The target is an exonuclease domain-containing protein from a viral metagenome.

Target sequence: MKVAPRNRIMFFDVETTGLLPHRNENITLQATTVHKFPHILQLSFILFNMVTKRVETHGDFYIKPPPGITVPKIVTEMTGITKELCDSKGVAIEQAMTAFYGAYMNCDTVVSHNLYFDKKMIEVEQFRHNELFALRCPGLLNMFNPVYDDLYKINNFCTMQASIDLCNIEVPRKDGKGTYKKFPKLEELYEHLFSAKPNNLHNSIVDTLVGLRCYLKVRHNIDITDCEFEYLMTSYL

Starting nanobody, numbered sequentially along the chain: QVQLVESGGGLVQAGGSLRLSCAASGFTFSVVTMAWYRQAPGKEREWVAAILPAGDITKYADSVKGRFTISRDNAKNTVYLQMNSLKPEDTAVYYCYVYLGTQYWGQGTQVTVSA

Predicted structure:
């Protein structure tokens, strides 16, 4: 199969009911362990055309959680997301995931700040809802599959990993012997690049807009001037 | 539980054939991409072949193209690797593979091709 370049990137971000299990707990994603993983509450993405330098499409979806799933108070305090918000404005998860899949298949590079987390959360929902997705939109079950991505020429990029040396934030080691460079928070990367603090972080559409601006500067030295992008930034920030 | 169980390995003379099978369970087999990898002694695990969900699109590593055929039976949740015109350099442990939020590997089946 021959795949022509799409010349687009997709930046995405999620908000969730909690953190992933700690890597040292050695928990593999299985039917018996999936309940230990959080749920996506908000999924946002922007498809950006690298040739025209324009935003082509975007999505910002609150997701109705399954029955019995609550939004912890700490998550609401950080993000403003409540169960009531998700119940009233949320869509079915397959609707959001189908829209995300459309953008995914139209890009050459999928980008997030801390991609490990956001990618894993997509994969958790693929596993959790595999029968529903198989019925409604089976293609989305193949997103982030390395063999599938290689066949469709889709790459991944993490702005957090790529910016460690650029931000150069040193933190003392806990054993007191030297320092290490920390993973920069999105706001730290943004402030480093633009000498300003972004507002309203921990809302996935805001994080997606801020992150896209960072990505274009860090990876491509592009200063985005697209009017749709500026409209979205003004609307949400 | 996601499980992949390979079978069909063995000892065969150069020029011979083997058919590997991988029985899959614990996920919706018919809608995910499946693959075979192999690992020769002292070498890194390498990709061999992949097959898309409908079975209509296949891809092969250059070293096996024209000699190996990947196929699937979605009713039996099974992926196959038909290996023809085997060479001593095909000697390896062959692994069935699926990616569903993480990498899942079978236990592997040994293929040994004697000169």
């Amino acid at each position: 199969m021959k795949v022509a370049p799409r010349n687009r990137i997709m930046f995405f971000d999620v908000e969730t009911t909690g953190l992933l299990p700690h890597r040292n707990e050695n928990i593999t994603l299985q039917a018996t362990t999936v309940h230990k993983f959080p749920h996506i509450l908000q999924l946002s993405f922007i498809l950006f055309n690298m040739v025209t330098k324009r935003v082509e499409t975007h999505g910002d979806f609150y997701i109705k959680p399954p029955p019995g799933i609550t939004v912890p108070k700490i998550v609401t305090e950080m993000t403003g997301i409540t169960k009531e918000l998700c119940d009233s404005k949320g869509v079915a998860i397959e609707q959001a995931m189908t829209a995300f899949y459309g953008a995914y298949m139209n890009c050459d590079t999928v980008v997030s700040h801390n991609l490990y987390f956001d990618k894993k959360m997509i994969e958790v929902e693929q596993f959790r809802h595999n029968e529903l997705f198989a019925l409604r939109c089976p293609g989305l079950l193949n997103m982030f599959n390395p063999v599938y991505d290689d066949l469709y020429k889709i790459n991944n990029f993490c702005t957090m990993q790529a910016s460690i040396d650029l931000c150069n934030i040193e933190v003392p080691r806990k054993d007191g012997k030297g320092t290490y460079k920390k993973f920069p928070k999105l706001e730290e990367l943004y402030e480093h690049l633009f000498s300003a603090k972004p507002n309203n972080l921990h809302n996935s559409i805001v994080d997606t807009l801020v992150g896209l601006r960072c990505y274009l500067k860090v990876r491509h030295n592009i200063d985005i001037t697209d009017c749709e992008f500026e409209y979205l930034m003004t609307s949400y920030l | 539980q996601v499980q992949l169980v390979e079978s069909g390995g063995g000892l065969v003379q150069a020029g011979g054939s083997l058919r590997l099978s991988c029985a899959a369970s614990g996920f919706t087999f018919s809608v995910v991409t499946m693959a075979w990898y192999r690992q020769a002694p002292g070498k890194e695990r390498e990709w061999v072949a992949a097959i898309l969900p409908a079975g209509d699109i296949t891809k092969y590593a250059d070293s096996v193209k024209g000699r190996f055929t990947i196929s699937r039976d979605n009713a039996k949740n099974t992926v196959y690797l038909q290996m023809n015109s085997l060479k001593p350099e095909d000697t390896a442990v062959y692994y069935c593979y699926v990616y569903l939020g993480t990498q899942y590997w079978g236990q592997g089946t040994q293929v040994t091709v004697s000169a």

All structures and binding outcomes described here are computed, not measured.

The first step introduces p.Thr33Ser in the binder's CDR1, and predicted binding is much weaker than for the starting design. Thr33 hydrogen-bonds to target Asn142 through both its backbone and its side chain. Serine keeps the hydroxyl but lacks the methyl group, which may help to fill or shape this site. The variant cannot be placed reliably on the target, and the starting design remains the parent, the best design so far.

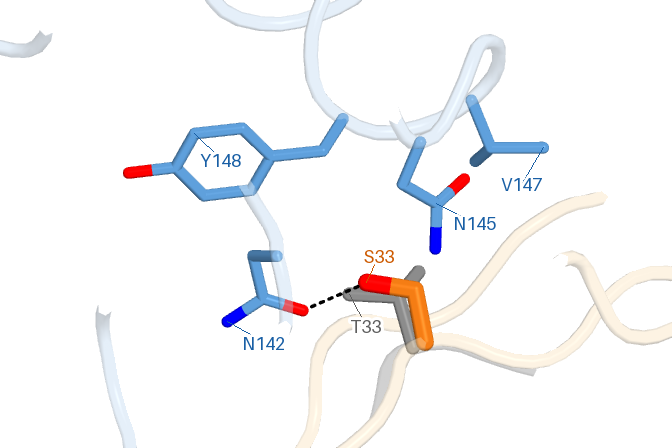
The p.Thr33Ser site, with the old side chain in gray, the new one in orange, and target Asn142, Asn145, Val147 and Tyr148 in blue. Each close-up shows one of several predicted models, with close polar atoms joined by dashes; a bond that most other predictions lack is treated as absent in the text.

With p.Thr28Lys, also in the binder's CDR1, predicted binding is weaker. The parent's threonine hydrogen-bonds to target Asn130 and rests against Ala134. A long, charged lysine probably cannot reproduce these short-range contacts, although there is no dependable model of the new complex to confirm this.

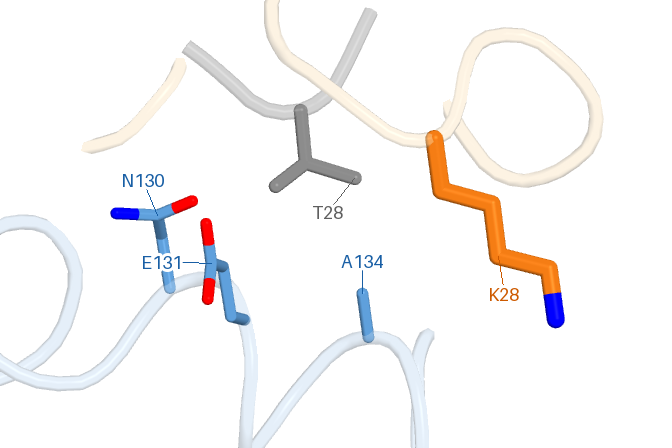
Binder substitution p.Thr28Lys beside target Asn130, Glu131 and Ala134.

At the same position, p.Thr28Tyr weakens predicted binding and leaves the binding mode uncertain. Tyrosine has a hydroxyl, but carries it at the far end of a large ring. Together, the two variants suggest that the surface around target Asn130 and Ala134 suits a compact side chain, and threonine stays.

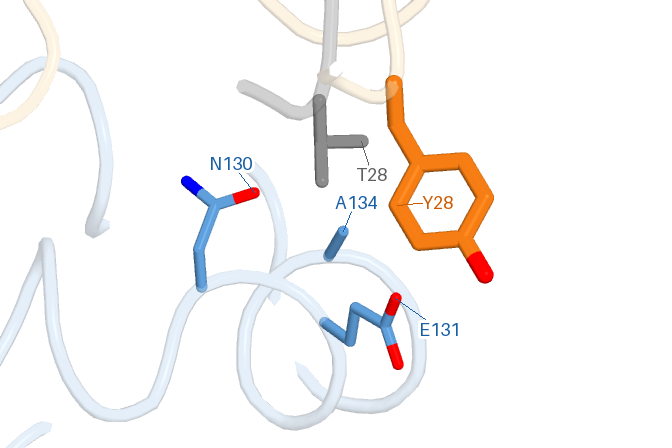
Binder substitution p.Thr28Tyr with target Asn130, Glu131 and Ala134.

In CDR2, p.Leu52Tyr gives weaker predicted binding than the parent. Leu52 makes hydrophobic contact with target Tyr148 and Leu151. A larger, more rigid ring may fit poorly against them, but the variant's placement is too uncertain to assign new contacts.

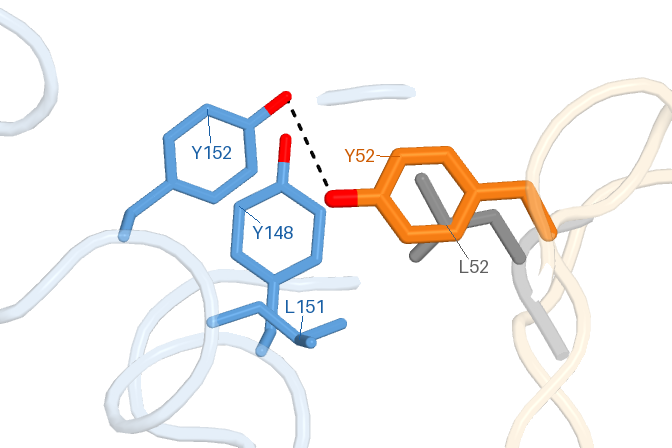
Close-up of p.Leu52Tyr with target Tyr148, Leu151 and Tyr152.

The next step, p.Ala35Trp in CDR1, makes predicted binding much weaker. The methyl group of Ala35 lies against target Val147, which binder Tyr37 and Tyr97 also touch. No reliable complex emerges with tryptophan, plausibly because its indole needs more room than this cluster offers.

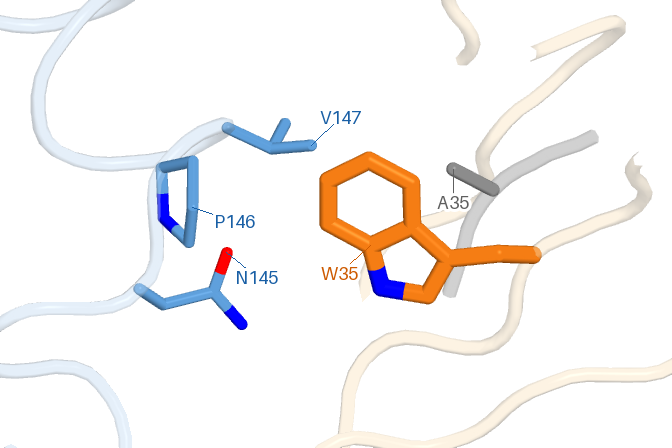
The p.Ala35Trp site and target Asn145, Pro146 and Val147.

In CDR3, p.Gly101Leu weakens predicted binding. The backbone of Gly101 hydrogen-bonds to target Lys120. Adding a side chain could obstruct that approach or disfavor a loop shape that glycine permits, and without a trustworthy model of the variant these possibilities cannot be separated.

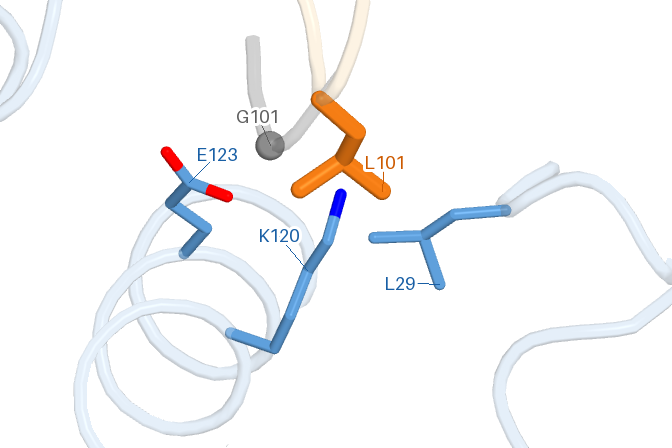
View of p.Gly101Leu with target Leu29, Lys120 and Glu123.

For the adjacent substitution p.Leu100Lys, predicted binding is weaker. Leu100 only grazes target Leu29 and Phe127, but both are nonpolar, so a charged group may be unwelcome beside them. Where the lysine would sit remains unresolved.

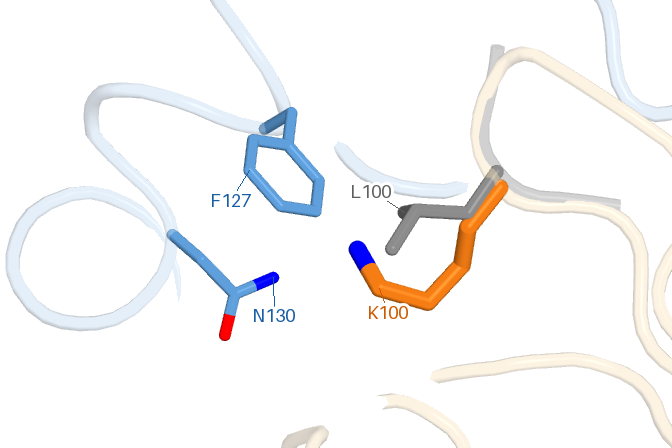
The p.Leu100Lys site with target Phe127 and Asn130.

Back in CDR1, p.Val31Ile leads to much weaker predicted binding. Val31 nestles among target Ala134, Pro138 and Leu141, and its backbone hydrogen-bonds to Asn142. Isoleucine adds just one carbon, yet the binder no longer has a well-defined position on the target. This suggests a closely fitted site with little spare volume.

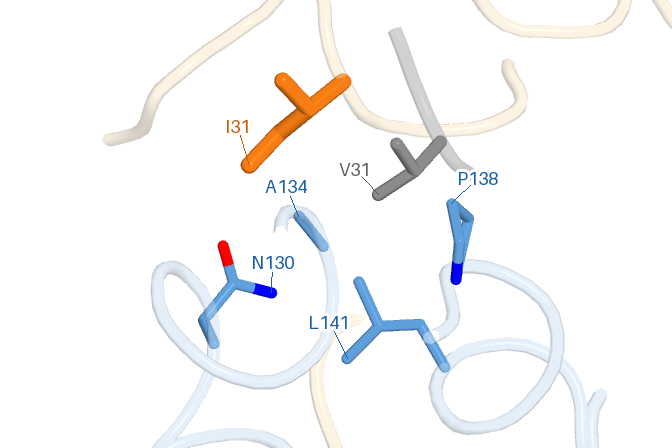
Close-up of p.Val31Ile with target Asn130, Ala134, Pro138 and Leu141.

The same exchange one residue along, p.Val32Ile, makes predicted binding stronger. Val32 scarcely reaches target Leu141 and Asn142, whereas Ile32 packs against Leu141, so here the extra carbon appears to close a hydrophobic gap. Elsewhere, binder Gln1 loses its packing against target Gln30. The Ile32 variant becomes the parent.

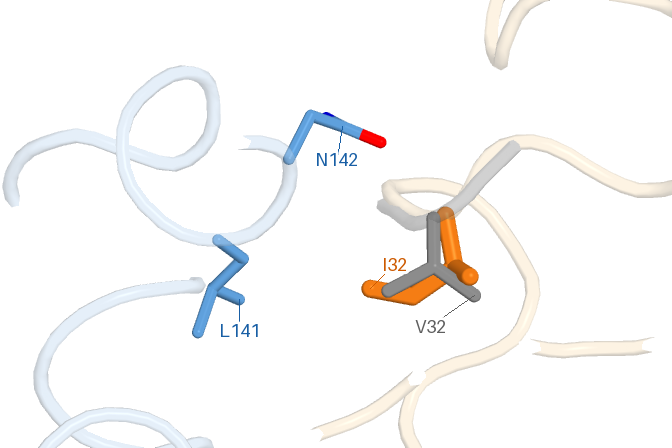
The p.Val32Ile site beside target Leu141 and Asn142.

On this parent, p.Tyr99Phe in CDR3 leaves predicted binding about the same. The hydrogen bond to target Glu123 disappears with the hydroxyl, but the ring still lies against Glu123, Phe144, Asn145 and Pro146, and binder Ala35 gains packing on target Val147. The ring therefore seems to matter more than the hydroxyl. Tyr99 is retained.

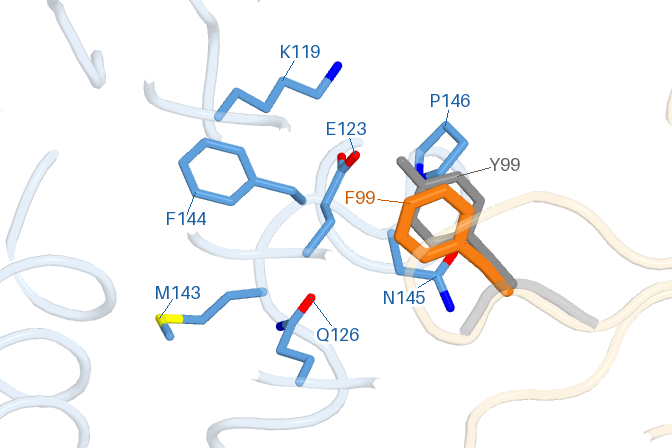
View of p.Tyr99Phe among target residues including Glu123, Phe144, Asn145 and Pro146.

After p.Leu100Val, predicted binding is essentially unchanged. In the current parent Leu100 packs against target Phe127, while the shorter valine only brushes Phe127 and Asn130. Gains elsewhere may offset this loss: binder Gln1 contacts target Gln30 and hydrogen-bonds to target Thr32, and the backbone of binder Thr28 bonds to target Asn130. The substitution is not carried forward.

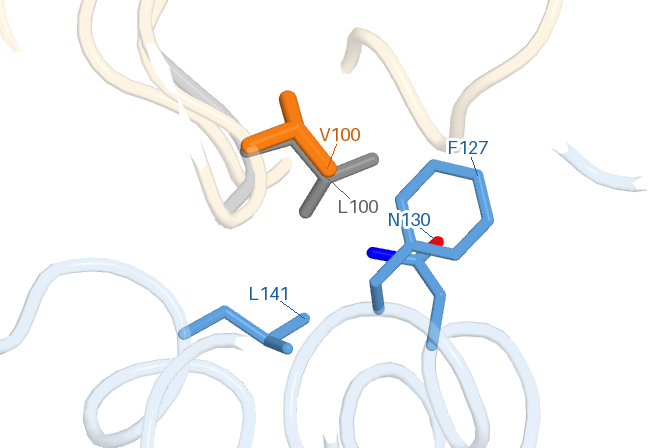
The p.Leu100Val site with target Phe127, Asn130 and Leu141.

Further along CDR3, p.Thr102Leu results in much weaker predicted binding. Thr102 makes only glancing contact with target Leu29 and Lys120, and the variant yields no credible bound arrangement, so the contacts do not explain the size of the loss. One possibility is that this part of the loop needs a polar side chain.

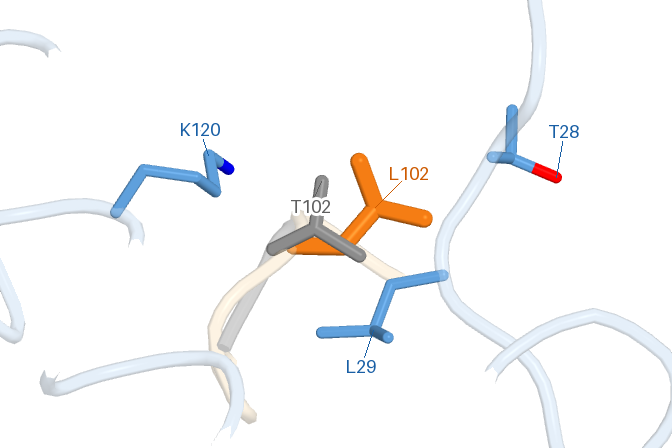
Close-up of p.Thr102Leu with target Thr28, Leu29 and Lys120.

The following step repeats p.Leu52Tyr, now alongside Ile32, and predicted binding is again weaker. Leu52 in this parent touches target Tyr148, Leu151 and Tyr152, and tyrosine keeps only the latter two. Binder Lys59 also loses its salt bridge to target Asp150, although it gains contact with target Met1 and moves clear of the like-charged Lys153. The ring may disturb the fit of CDR2 as a whole.

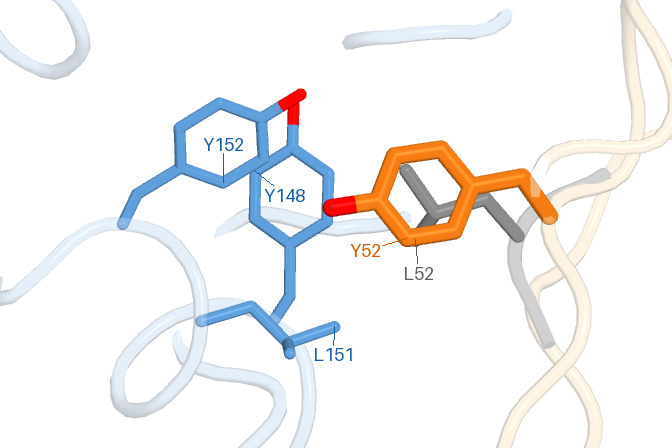
The p.Leu52Tyr site with target Tyr148, Leu151 and Tyr152.

With p.Thr102Asn, predicted binding is stronger, and the variant becomes the parent. Asn102 remains peripheral, lightly touching target Thr28 as well as Leu29 and Lys120. Binder Gln1 gains packing against target Gln30 and a hydrogen bond to target Thr32, but the same gains accompany p.Leu100Val without net benefit, so the contacts offer no firm explanation. The contrast with the similarly sized leucine is consistent with a preference for polarity at position 102.

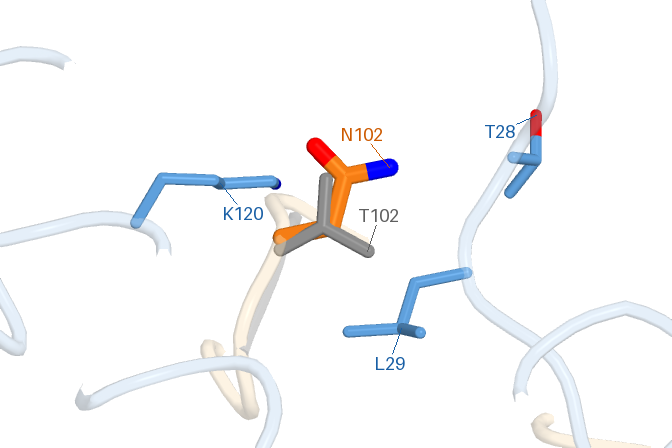
View of p.Thr102Asn with target Thr28, Leu29 and Lys120.

In CDR2, p.Leu52Asn strengthens predicted binding. Leucine's contacts with target Tyr148, Leu151 and Tyr152 give way to a hydrogen bond and packing with Tyr152 alone. Other binder residues make new contacts with this patch: Thr33 with Tyr148, Ala50 with Leu151, and Ile57 with Tyr152. A compact amide may let these surfaces settle together in a way that tyrosine does not. Binder Gln1 loses its contacts with target Gln30 and Thr32, suggesting that they are dispensable. Asn52 is carried forward.

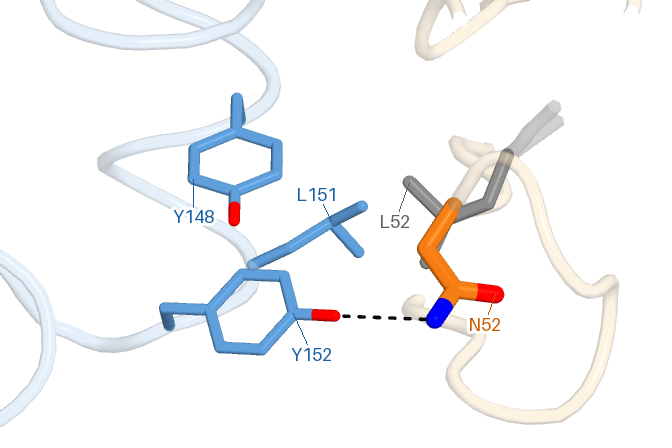
Close-up of p.Leu52Asn with target Tyr148, Leu151 and Tyr152.

The CDR1 substitution p.Thr33Pro gives stronger predicted binding and is kept. Both hydrogen bonds from Thr33 to target Asn142 are lost, but proline preserves the packing against Val147 and Tyr148 and extends it to Asn145. In addition, binder Pro53 now meets target Tyr148, and the backbone of binder Tyr99 hydrogen-bonds to target Asn145. Taken with the serine result, this suggests that nonpolar bulk and a restrained backbone count for more here than a hydroxyl.

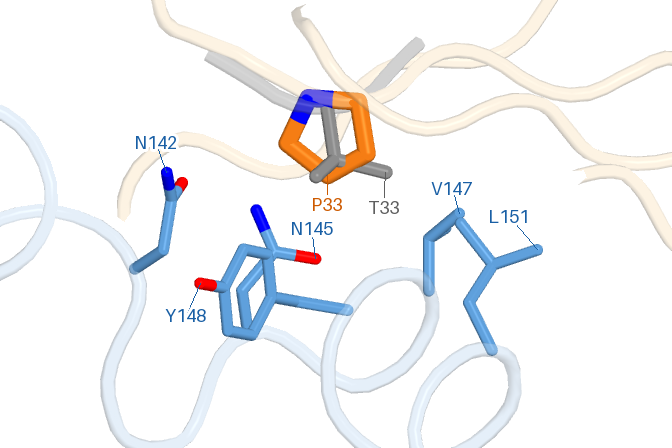
The p.Thr33Pro site with target Asn142, Asn145, Val147, Tyr148 and Leu151.

With p.Ile51Phe in CDR2, predicted binding is weaker, and the parent stands. Both isoleucine and phenylalanine make only marginal contact with target Leu151, so the interface does not account for the difference. The larger ring may instead upset packing within the nanobody.

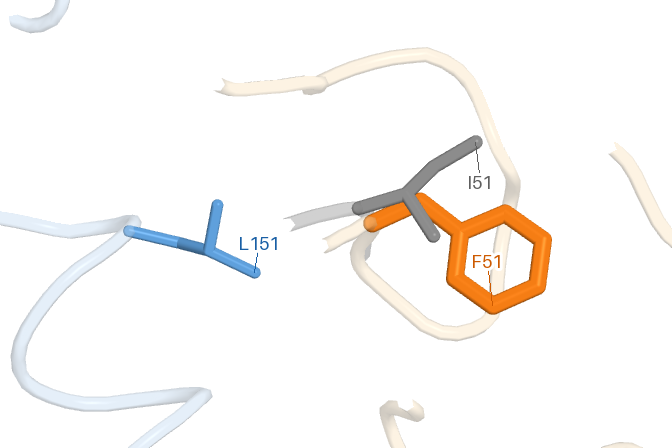
View of p.Ile51Phe with target Leu151.

The best design overall combines p.Val32Ile, p.Thr33Pro, p.Leu52Asn and p.Thr102Asn. Its predicted binding is much stronger than that of the starting design, and its interface is modelled with confidence.

Final sequence: QVQLVESGGGLVQAGGSLRLSCAASGFTFSVIPMAWYRQAPGKEREWVAAINPAGDITKYADSVKGRFTISRDNAKNTVYLQMNSLKPEDTAVYYCYVYLGNQYWGQGTQVTVSA

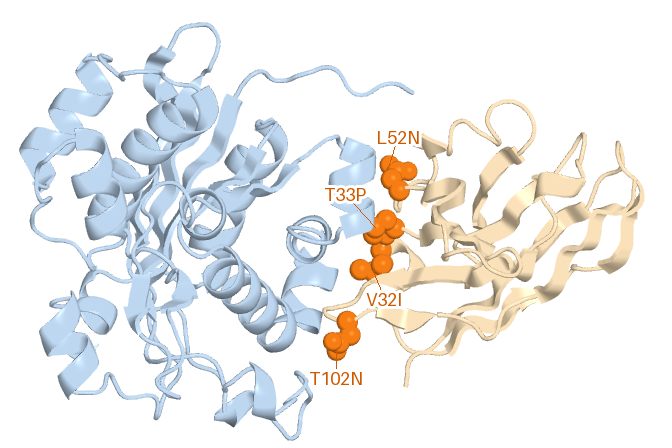
The whole final complex, with the target in pale blue, the binder in pale orange, and the side chains that differ from the start as orange spheres.

The predictions favor a binder that fits closely along the target surface from Pro138 to Tyr152. In CDR1, this calls for compact nonpolar residues: Val31 against target Pro138 with a backbone hydrogen bond to Asn142, Pro33 against target Asn145, Val147 and Tyr148, and Ala35 against target Val147. Isoleucine is preferred to valine at binder position 32, although it is not among the main contacts of the final model.

In CDR2, the favored residue at position 52 is a small polar one, asparagine, which hydrogen-bonds to target Tyr152. Around it, binder Ala50, Pro53 and Ile57 cover the patch formed by target Tyr148, Leu151 and Tyr152, and binder Lys59 pairs with target Asp150. In CDR3, Tyr97 lies against target Val147, and either tyrosine or phenylalanine at position 99 supplies a ring against target Asn145 and Pro146. The predictions also favor leucine or valine at binder position 100, glycine at 101 and asparagine at 102.

They disfavor added bulk at binder positions 28, 31, 35, 51, 52 and 101, along with serine at 33, lysine at 100 and leucine at 102. Across these steps, close fit appears to matter more to predicted binding than keeping every hydrogen bond.